# Reshaping an antibody Fv against a bacterial ubiquitin-like protein

We began with an antibody Fv that had no well-defined place to sit on its target, a bacterial ubiquitin-like domain-containing protein. Every structure and binding outcome here came from computational prediction, with nothing measured.

The target: MNQHQHDSQNKMHLTILVDGIPKEEDFVSNLKVEEVIKMLLPPGEKQNWEKYILSDRENKLDTSKSLEDNGVKENDVLSLTQKDGGGGHLDF

The starting Fv: VH: QVQLVQSGAEVKKPGSSVKVSCKASGGTFRDYPVSWVRQAPGQGLEWMGGINPFRDTINYAQKFQGRVTITADESTSTAYMELSSLRSEDTAVYYCAREAGPAGSVPEGMGVWGQGTLVTVSS VL: AIRMTQSPSSVSASVGDRVTITCRASQGLPRLLAWYQQKPGRAPKLLISTASYLHSGVPSRFSGGGSGRGFTLTISSLQLEDFATYYCQQTLSLPYTFGQGTKVEIK

Predicted complex (target, then binder):
């Protein structure tokens, strides 16, 4: 019996609000937040990933840590916003 | 701890207007969406409209479009809802409510509610 | 507008019972659903956000679940203070419509 690598990964289902639009996606739990941000951005914006914050309600996630190390859990809803301290539009 | 304090109960005649105030005490509305919700006697909750400071928009449920006006005065931390052309079926408790989280974040629902304002419409 | 339908409209239960309330949406909500408790003469109280997030100060006997169009609120062991009316609300798109409510009554 073959066990595929994707079957052995700890995946979590998340909803990410990007410019107010919910996107449902599965992520590997130990994926770094930096990589999650890059995955959520359009191709022409991925190099600017450092301009963005992935947040859980009040908490800004640490981009050098994984989803699970940031305390993200199955079925959490997160938001992707630009760094400006007061919010803004994610109009690409 | 923010509290929302609403203006007092009102008795109105059909065809008139009512304006209910909602003042934030111990905090502000500045960064949070605010909604108005009503509840007729023995009935459920009905979302009427709200202000979203993240998008700088005011939105109304279609049922109330043209009769409801929602405004806010940042300097006094007070929101207002005015309902015109009142009918007997507008008799209800009117609530203001502030989102649990700031504008632009995950919509969590209304975390802070005013005490409600009874508006009675009768001849 | 997204229509929200709760069932049952009322339930009679005893202290210690498990109570489950269902909320169905006219379209998928990707977990953007809140639950409220309301006691007579009082404003609603937010219990749960995003289908399953329990707010601070809400007893752990309350839990939420579901996704898509179907959602549940469960009270694992009903207490006297839990007799109230419960509302769901979708938070996906304007207008943020409520379910019609479920009244939990003492048997």
């Amino acid at each position: 019996m073959n066990q595929h690598q994707h079957d052995s990964q700890n995946k979590m289902h998340l909803t990410i609000l990007v410019d107010g639009i919910p996107k449902e996606e599965d992520f590997v739990s130990n994926l770094k937040v930096e990589e999650v941000i890059k995955m959520l951005l359009p191709p022409g914006e991925k190099q600017n990933w450092e301009k963005y914050i992935l947040s859980d309600r009040e908490n800004k996630l640490d981009t050098s840590k994984s989803l699970e190390d940031n305390g993200v859990k199955e079925n959490d809803v997160l938001s992707l916003t630009q760094k400006d301290g007061g919010g803004g539009h994610l109009d690409f | 701890q923010v509290q929302l304090v609403q203006s007092g109960a009102e008795v109105k005649k059909p065809g008139s207007s009512v304006k209910v105030s909602c003042k934030a005490s111990g905090g502000t509305f500045r960064d949070y969406p605010v909604s108005w919700v009503r509840q007729a006697p023995g009935q459920g909750l009905e979302w009427m409209g709200g202000i979203n400071p993240f998008r700088d928009t005011i939105n109304y449920a279609q049922k109330f479009q043209g009769r409801v006006t929602i405004t806010a005065d940042e300097s006094t931390s007070t929101a207002y809802m005015e309902l015109s052309s009142l009918r007997s079926e507008d008799t209800a408790v009117y609530y203001c409510a502030r989102e649990a989280g700031p504008a632009g974040s995950v919509p969590e629902g209304m975390g802070v509610w005013g005490q409600g304002t009874l508006v009675t419409v009768s001849s | 507008a997204i229509r929200m339908t709760q069932s049952p409209s009322s339930v009679s239960a005893s202290v210690g019972d498990r109570v489950t309330i269902t909320c169905r949406a006219s379209q998928g909500l990707p977990r953007l659903l809140a639950w409220y408790q309301q006691k007579p003469g009082r404003a609603p109280k937010l219990l749960i956000s995003t289908a399953s997030y329990l707010h601070s100060g809400v007893p752990s006997r309350f839990s939420g679940g579901g996704s898509g169009r179907g959602f549940t609120l469960t009270i694992s062991s009903l207490q006297l203070e839990d007799f109230a009316t419960y509302y769901c609300q979708q938070t996906l798109s304007l207008p943020y419509t409520f379910g019609q409510g479920t009244k939990v009554e003492i048997k």

Numbering runs sequentially along each chain. Binder residues are marked HC or LC, for heavy or light chain, and target residues are marked as such. A script chose the swaps, and each mutant was compared with the parent sequence, the best design up to that point.

## 1. HC S105D and LC T50R

This mutant put an acid into CDR-H3 and a base into CDR-L2, where neither old residue had a contact we could trust. It came out behind in the prediction. The pose stayed uncertain, leaving no structural explanation.

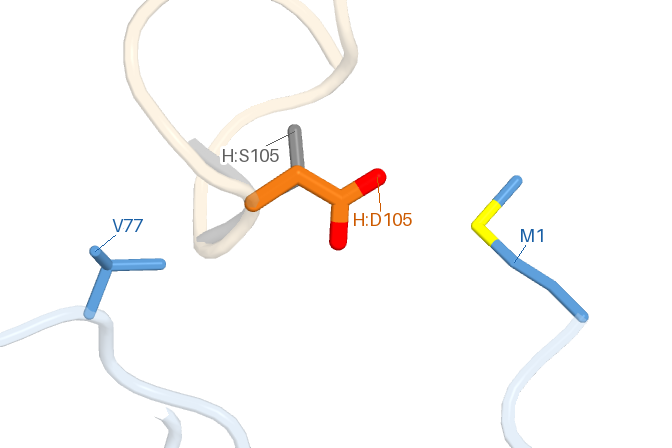
HC S105D near target M1 and V77, with the old binder laid onto the new pose; close-ups show old side chains gray, new ones orange and target residues blue. The close-ups each come from a single predicted structure, whose polar contacts are dashed; the discussion ignores those that don't recur across predictions.

## 2. HC E108W and LC R31T

Next, a CDR-H3 glutamate became tryptophan and a CDR-L1 arginine became threonine, both without known partners. Predicted affinity decreased. The Fv still had no settled position, and neither swap could be blamed alone.

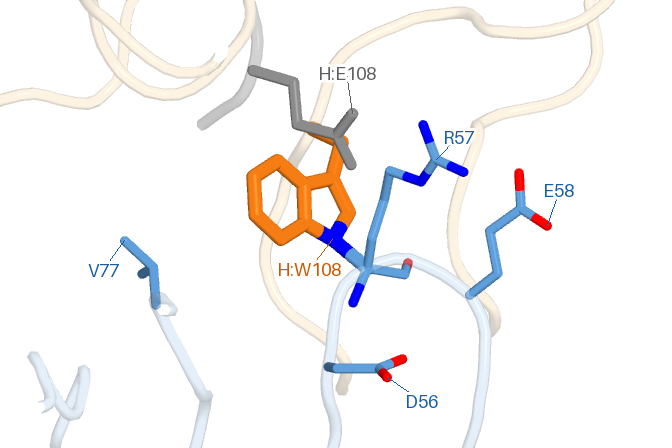
HC E108W with target D56, R57, E58 and V77.

## 3. HC G104A and LC L92I

Here CDR-H3 gained a methyl group and a CDR-L3 leucine became its beta-branched isomer, again with no dependable contacts to start from. The pair was predicted to be deleterious. With the placement still unresolved, we could not say why.

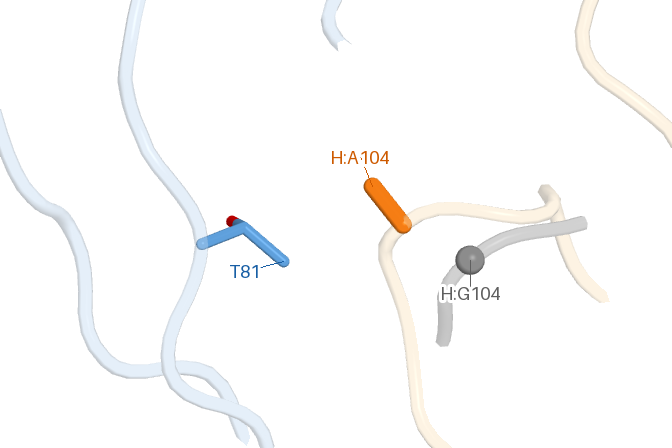
HC G104A with target T81.

## 4. HC V106M

A CDR-H3 valine with no established partner became the longer, more flexible methionine. The mutant was predicted to bind worse. No reliable interface emerged to account for that.

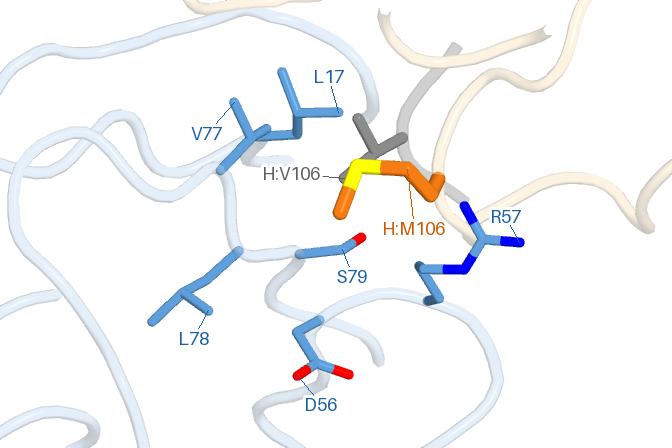
HC V106M with target L17, R57, V77, L78 and S79.

## 5. LC P30N

In CDR-L1, a proline whose contacts were unknown gave way to a small, polar asparagine. Predicted affinity fell. The pose remained in doubt, so the starting design was still the parent sequence.

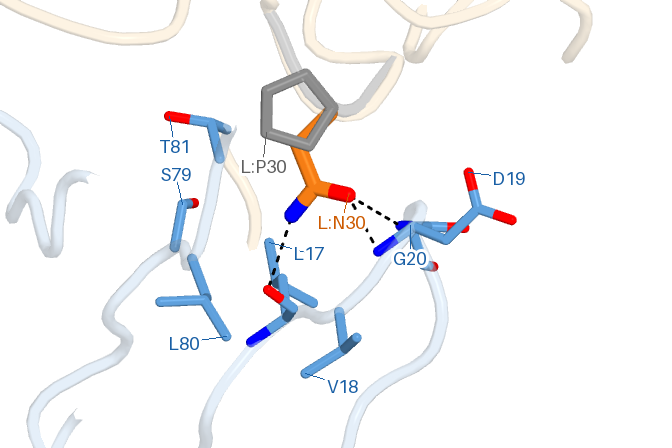
LC P30N near target L17, D19, S79 and T81, with the old binder laid onto the new pose.

## 6. LC P30Y

The same proline, still without a defined partner, became tyrosine. This mutant came out ahead in the prediction and became the parent sequence.

The Fv now had a credible pose, with the tyrosine lying against target strand residues T15, P22 and E24. Asparagine had not achieved this, so removing proline was not enough. The broad aromatic ring probably supplied an anchor, since such rings stack well against prolines like target P22.

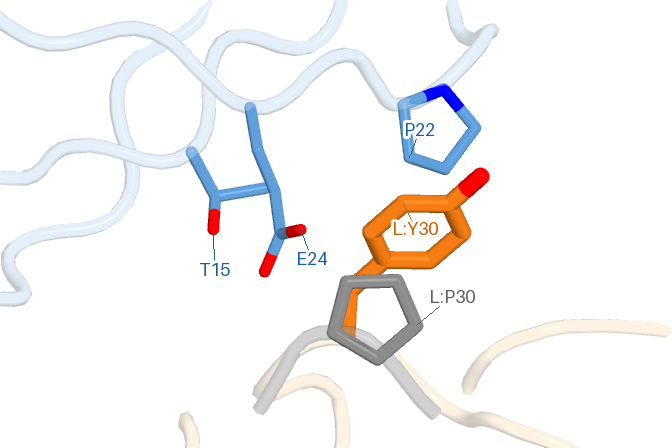
LC P30Y with target T15, P22 and E24.

## 7. HC A103V

This swap enlarged a CDR-H3 alanine that made no lasting contact with the target. It was predicted to be beneficial, and we carried it forward.

The valine only grazed target G86 and D91, but the pose shifted, and HC P33, HC W47 and HC N52 came to rest against target F92. The gain probably came indirectly, from covering that C-terminal phenylalanine.

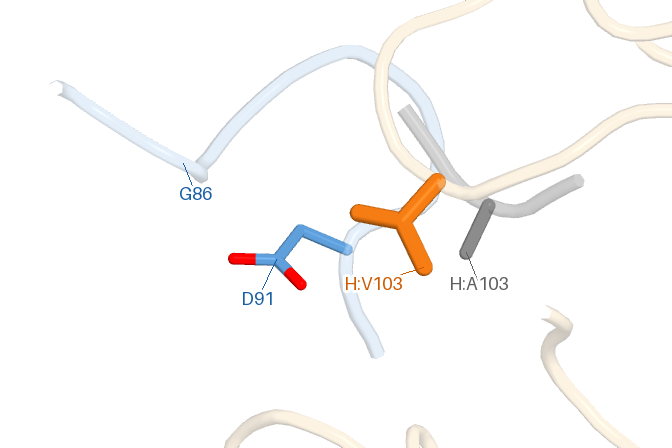
HC A103V with target G86 and D91.

## 8. HC P33L and LC L92F

HC P33, in CDR-H1, rested against target F92. LC L92 touched target P22 and hydrogen-bonded through its backbone to target H89. With both enlarged, the mutant was predicted to bind far worse.

The pose became uncertain again. One or both larger side chains may have crowded a close fit, but their effects could not be separated.

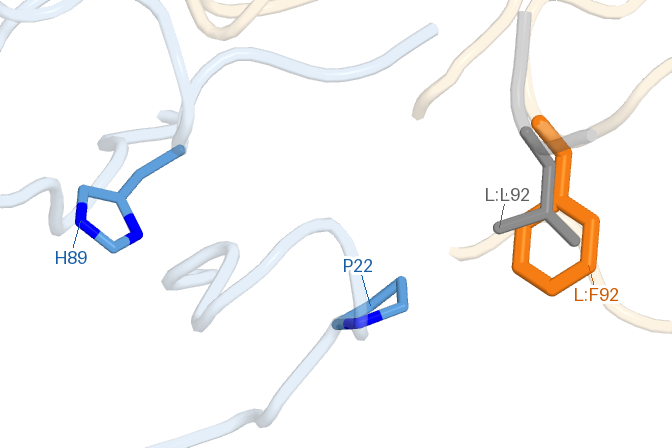
LC L92F with target P22 and H89.

## 9. HC I58F and LC T91L

Both old residues worked through their main chains: HC I58, in CDR-H2, hydrogen-bonded to the backbone of target F92, and LC T91, in CDR-L3, to target H89. The mutant fell behind in the prediction.

The phenylalanine merely brushed target F92, and the leucine had no persistent contact. LC L92 also lost its bond to target H89, and LC L94 lost target L90. LC R31 picked up target V77, which apparently did not make up for the looser hold on the target's C-terminal tail.

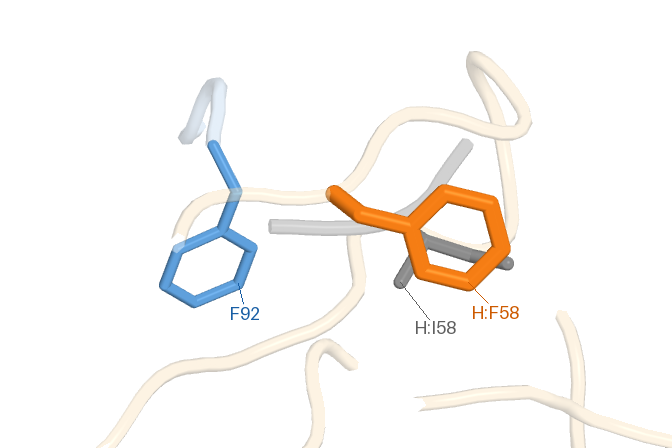
HC I58F with target F92.

## 10. HC S105D and LC S93I

HC S105 lay lightly against target S55, R57 and S79, while LC S93, in CDR-L3, skimmed target H89 and L90. Swapping them for aspartate and isoleucine produced a large decrease in predicted affinity.

No dependable pose survived. A nearby arginine might seem to invite an acid, but the charge, the added bulk of isoleucine or both may have been too much for these spots.

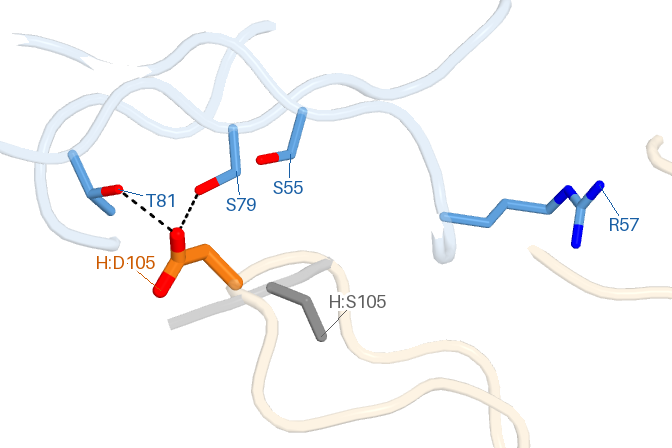
HC S105D with target S55, R57, S79 and T81.

## 11. LC T91V and LC L94V

These swaps both fell in CDR-L3, where LC T91 had its backbone bond to target H89 and LC L94 leaned on target L90 and F92. Together they were predicted to be deleterious.

Neither valine kept a stable contact. HC N52 and HC I58 also let go of target F92, and HC P107 of target H89. Shortening the leucine or removing the threonine hydroxyl may have unseated the tail from both chains.

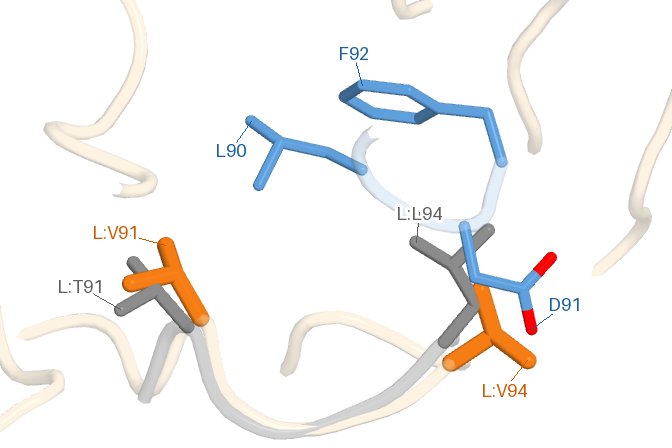
LC T91V and LC L94V with target L90, D91 and F92.

## 12. HC I58Q and LC S49R

HC I58 had its main-chain bond to target F92, and the framework residue LC S49 just reached target R57. With glutamine and arginine in their places, predicted affinity decreased.

The glutamine kept the main-chain bond. The arginine formed a salt bridge with target E58, but sat close to the positive target R57, which lost its hydrogen bond from LC T50. Repulsion plausibly outweighed the new bridge, although the swaps were not tested apart.

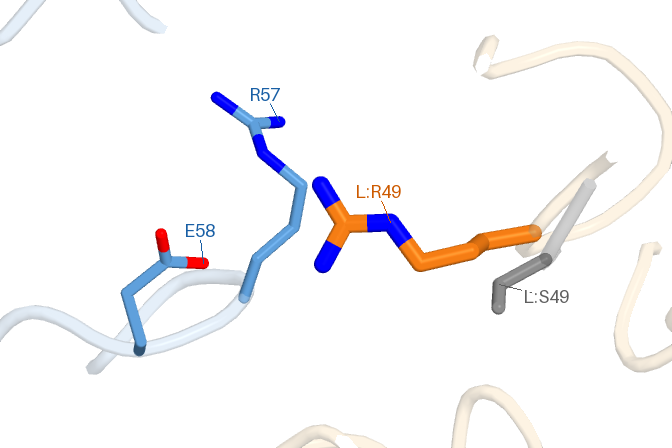
LC S49R with target R57 and E58.

## 13. LC H55R

This CDR-L2 histidine made no sustained contact with the target. Its swap to arginine was predicted to be neutral, and the parent sequence stood. The arginine found no partner either, as expected for a position outside the interface.

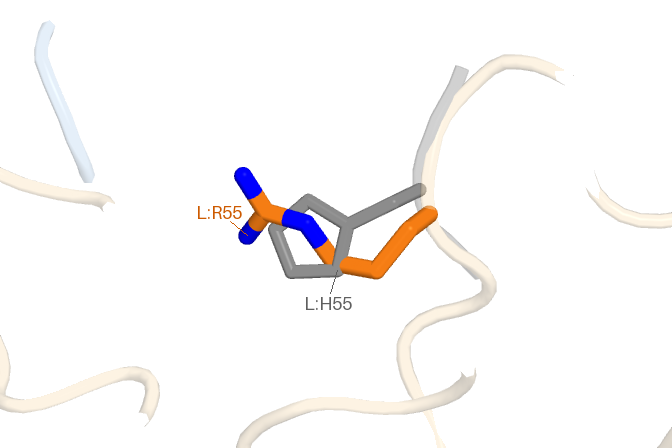
LC H55R, with no target residue close enough to draw.

## 14. HC P33V and HC N52L

Both old residues lay against target F92, and HC N52, in CDR-H2, also hydrogen-bonded to target D91. The mutant was predicted to bind better and became the parent sequence.

The valine touched target H89 as well as F92, while the leucine kept only target F92. HC R55 traded a salt bridge with target D91 for a bond to the target F92 backbone, HC N59 bonded to the target D91 backbone, and HC V103 settled against target H89. HC W47 and HC I58 lost their contacts with target F92. A more hydrophobic seat for the tail probably outweighed the losses, though neither swap could take the credit alone.

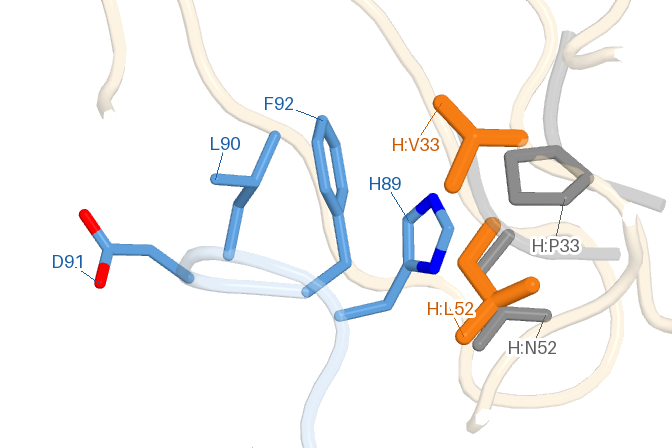
HC P33V and HC N52L with target H89, L90, D91 and F92.

## 15. HC G101L and HC S105G

In CDR-H3, HC G101 made only glancing contact with target H89, while the HC S105 backbone hydrogen-bonded to it. Predicted affinity increased with this pair, and both swaps were kept.

The leucine lay against target R57, and the new glycine lightly touched target S79 and H89 without the old bond. Leucine may have covered the arginine's hydrocarbon stem, and glycine may have let the loop adjust, but either could have driven the gain.

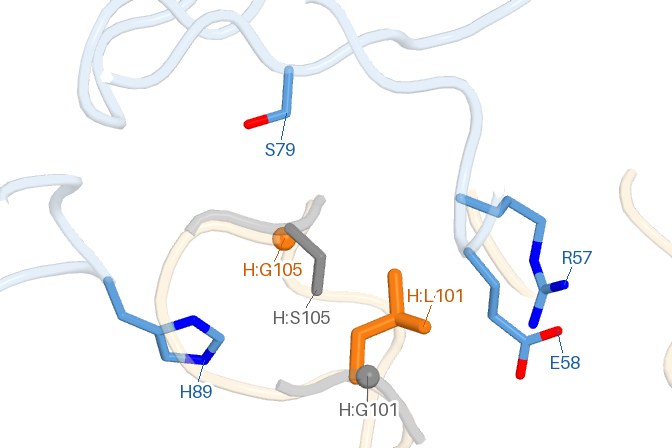
HC G101L and HC S105G with target R57, E58, S79 and H89.

## What this target wants

That last mutant was the best overall, carrying LC P30Y and HC P33V, N52L, G101L, A103V and S105G. It was predicted to bind far better than the start, with a confidently modelled interface.

The final sequence: VH: QVQLVQSGAEVKKPGSSVKVSCKASGGTFRDYVVSWVRQAPGQGLEWMGGILPFRDTINYAQKFQGRVTITADESTSTAYMELSSLRSEDTAVYYCAREALPVGGVPEGMGVWGQGTLVTVSS VL: AIRMTQSPSSVSASVGDRVTITCRASQGLYRLLAWYQQKPGRAPKLLISTASYLHSGVPSRFSGGGSGRGFTLTISSLQLEDFATYYCQQTLSLPYTFGQGTKVEIK

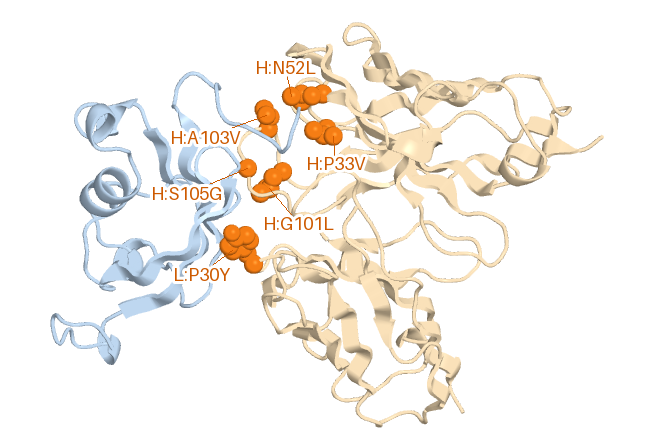
The final complex, with the target pale blue, the binder pale orange and side chains that differ from the start as orange spheres.

On the target's strands, the predictions favored an aromatic ring at LC 30, against target P22 and E24. Compact hydrophobic residues covered the neighboring surface: LC L92 on target P22, HC V106 on target L17 and V77 through S79, and HC P107 on target L17 and L90.

For the tail, they favored a largely nonpolar cradle, with HC V33, HC L52, LC L94 and LC Y96 around target H89, L90 and F92. Polar HC R55 and HC N59 held the tail's backbone. Target R57 was met by a salt bridge from HC E108, a hydrogen bond from LC Y53 and the aliphatic side chain of HC L101.

The predictions disfavored asparagine at LC 30 and methionine at HC 106. On weaker evidence, from paired swaps, they also argued against a positive charge beside target R57, aspartate at HC 105, and changes to LC 91 through 94, the stretch of CDR-L3 that lined the target's tail.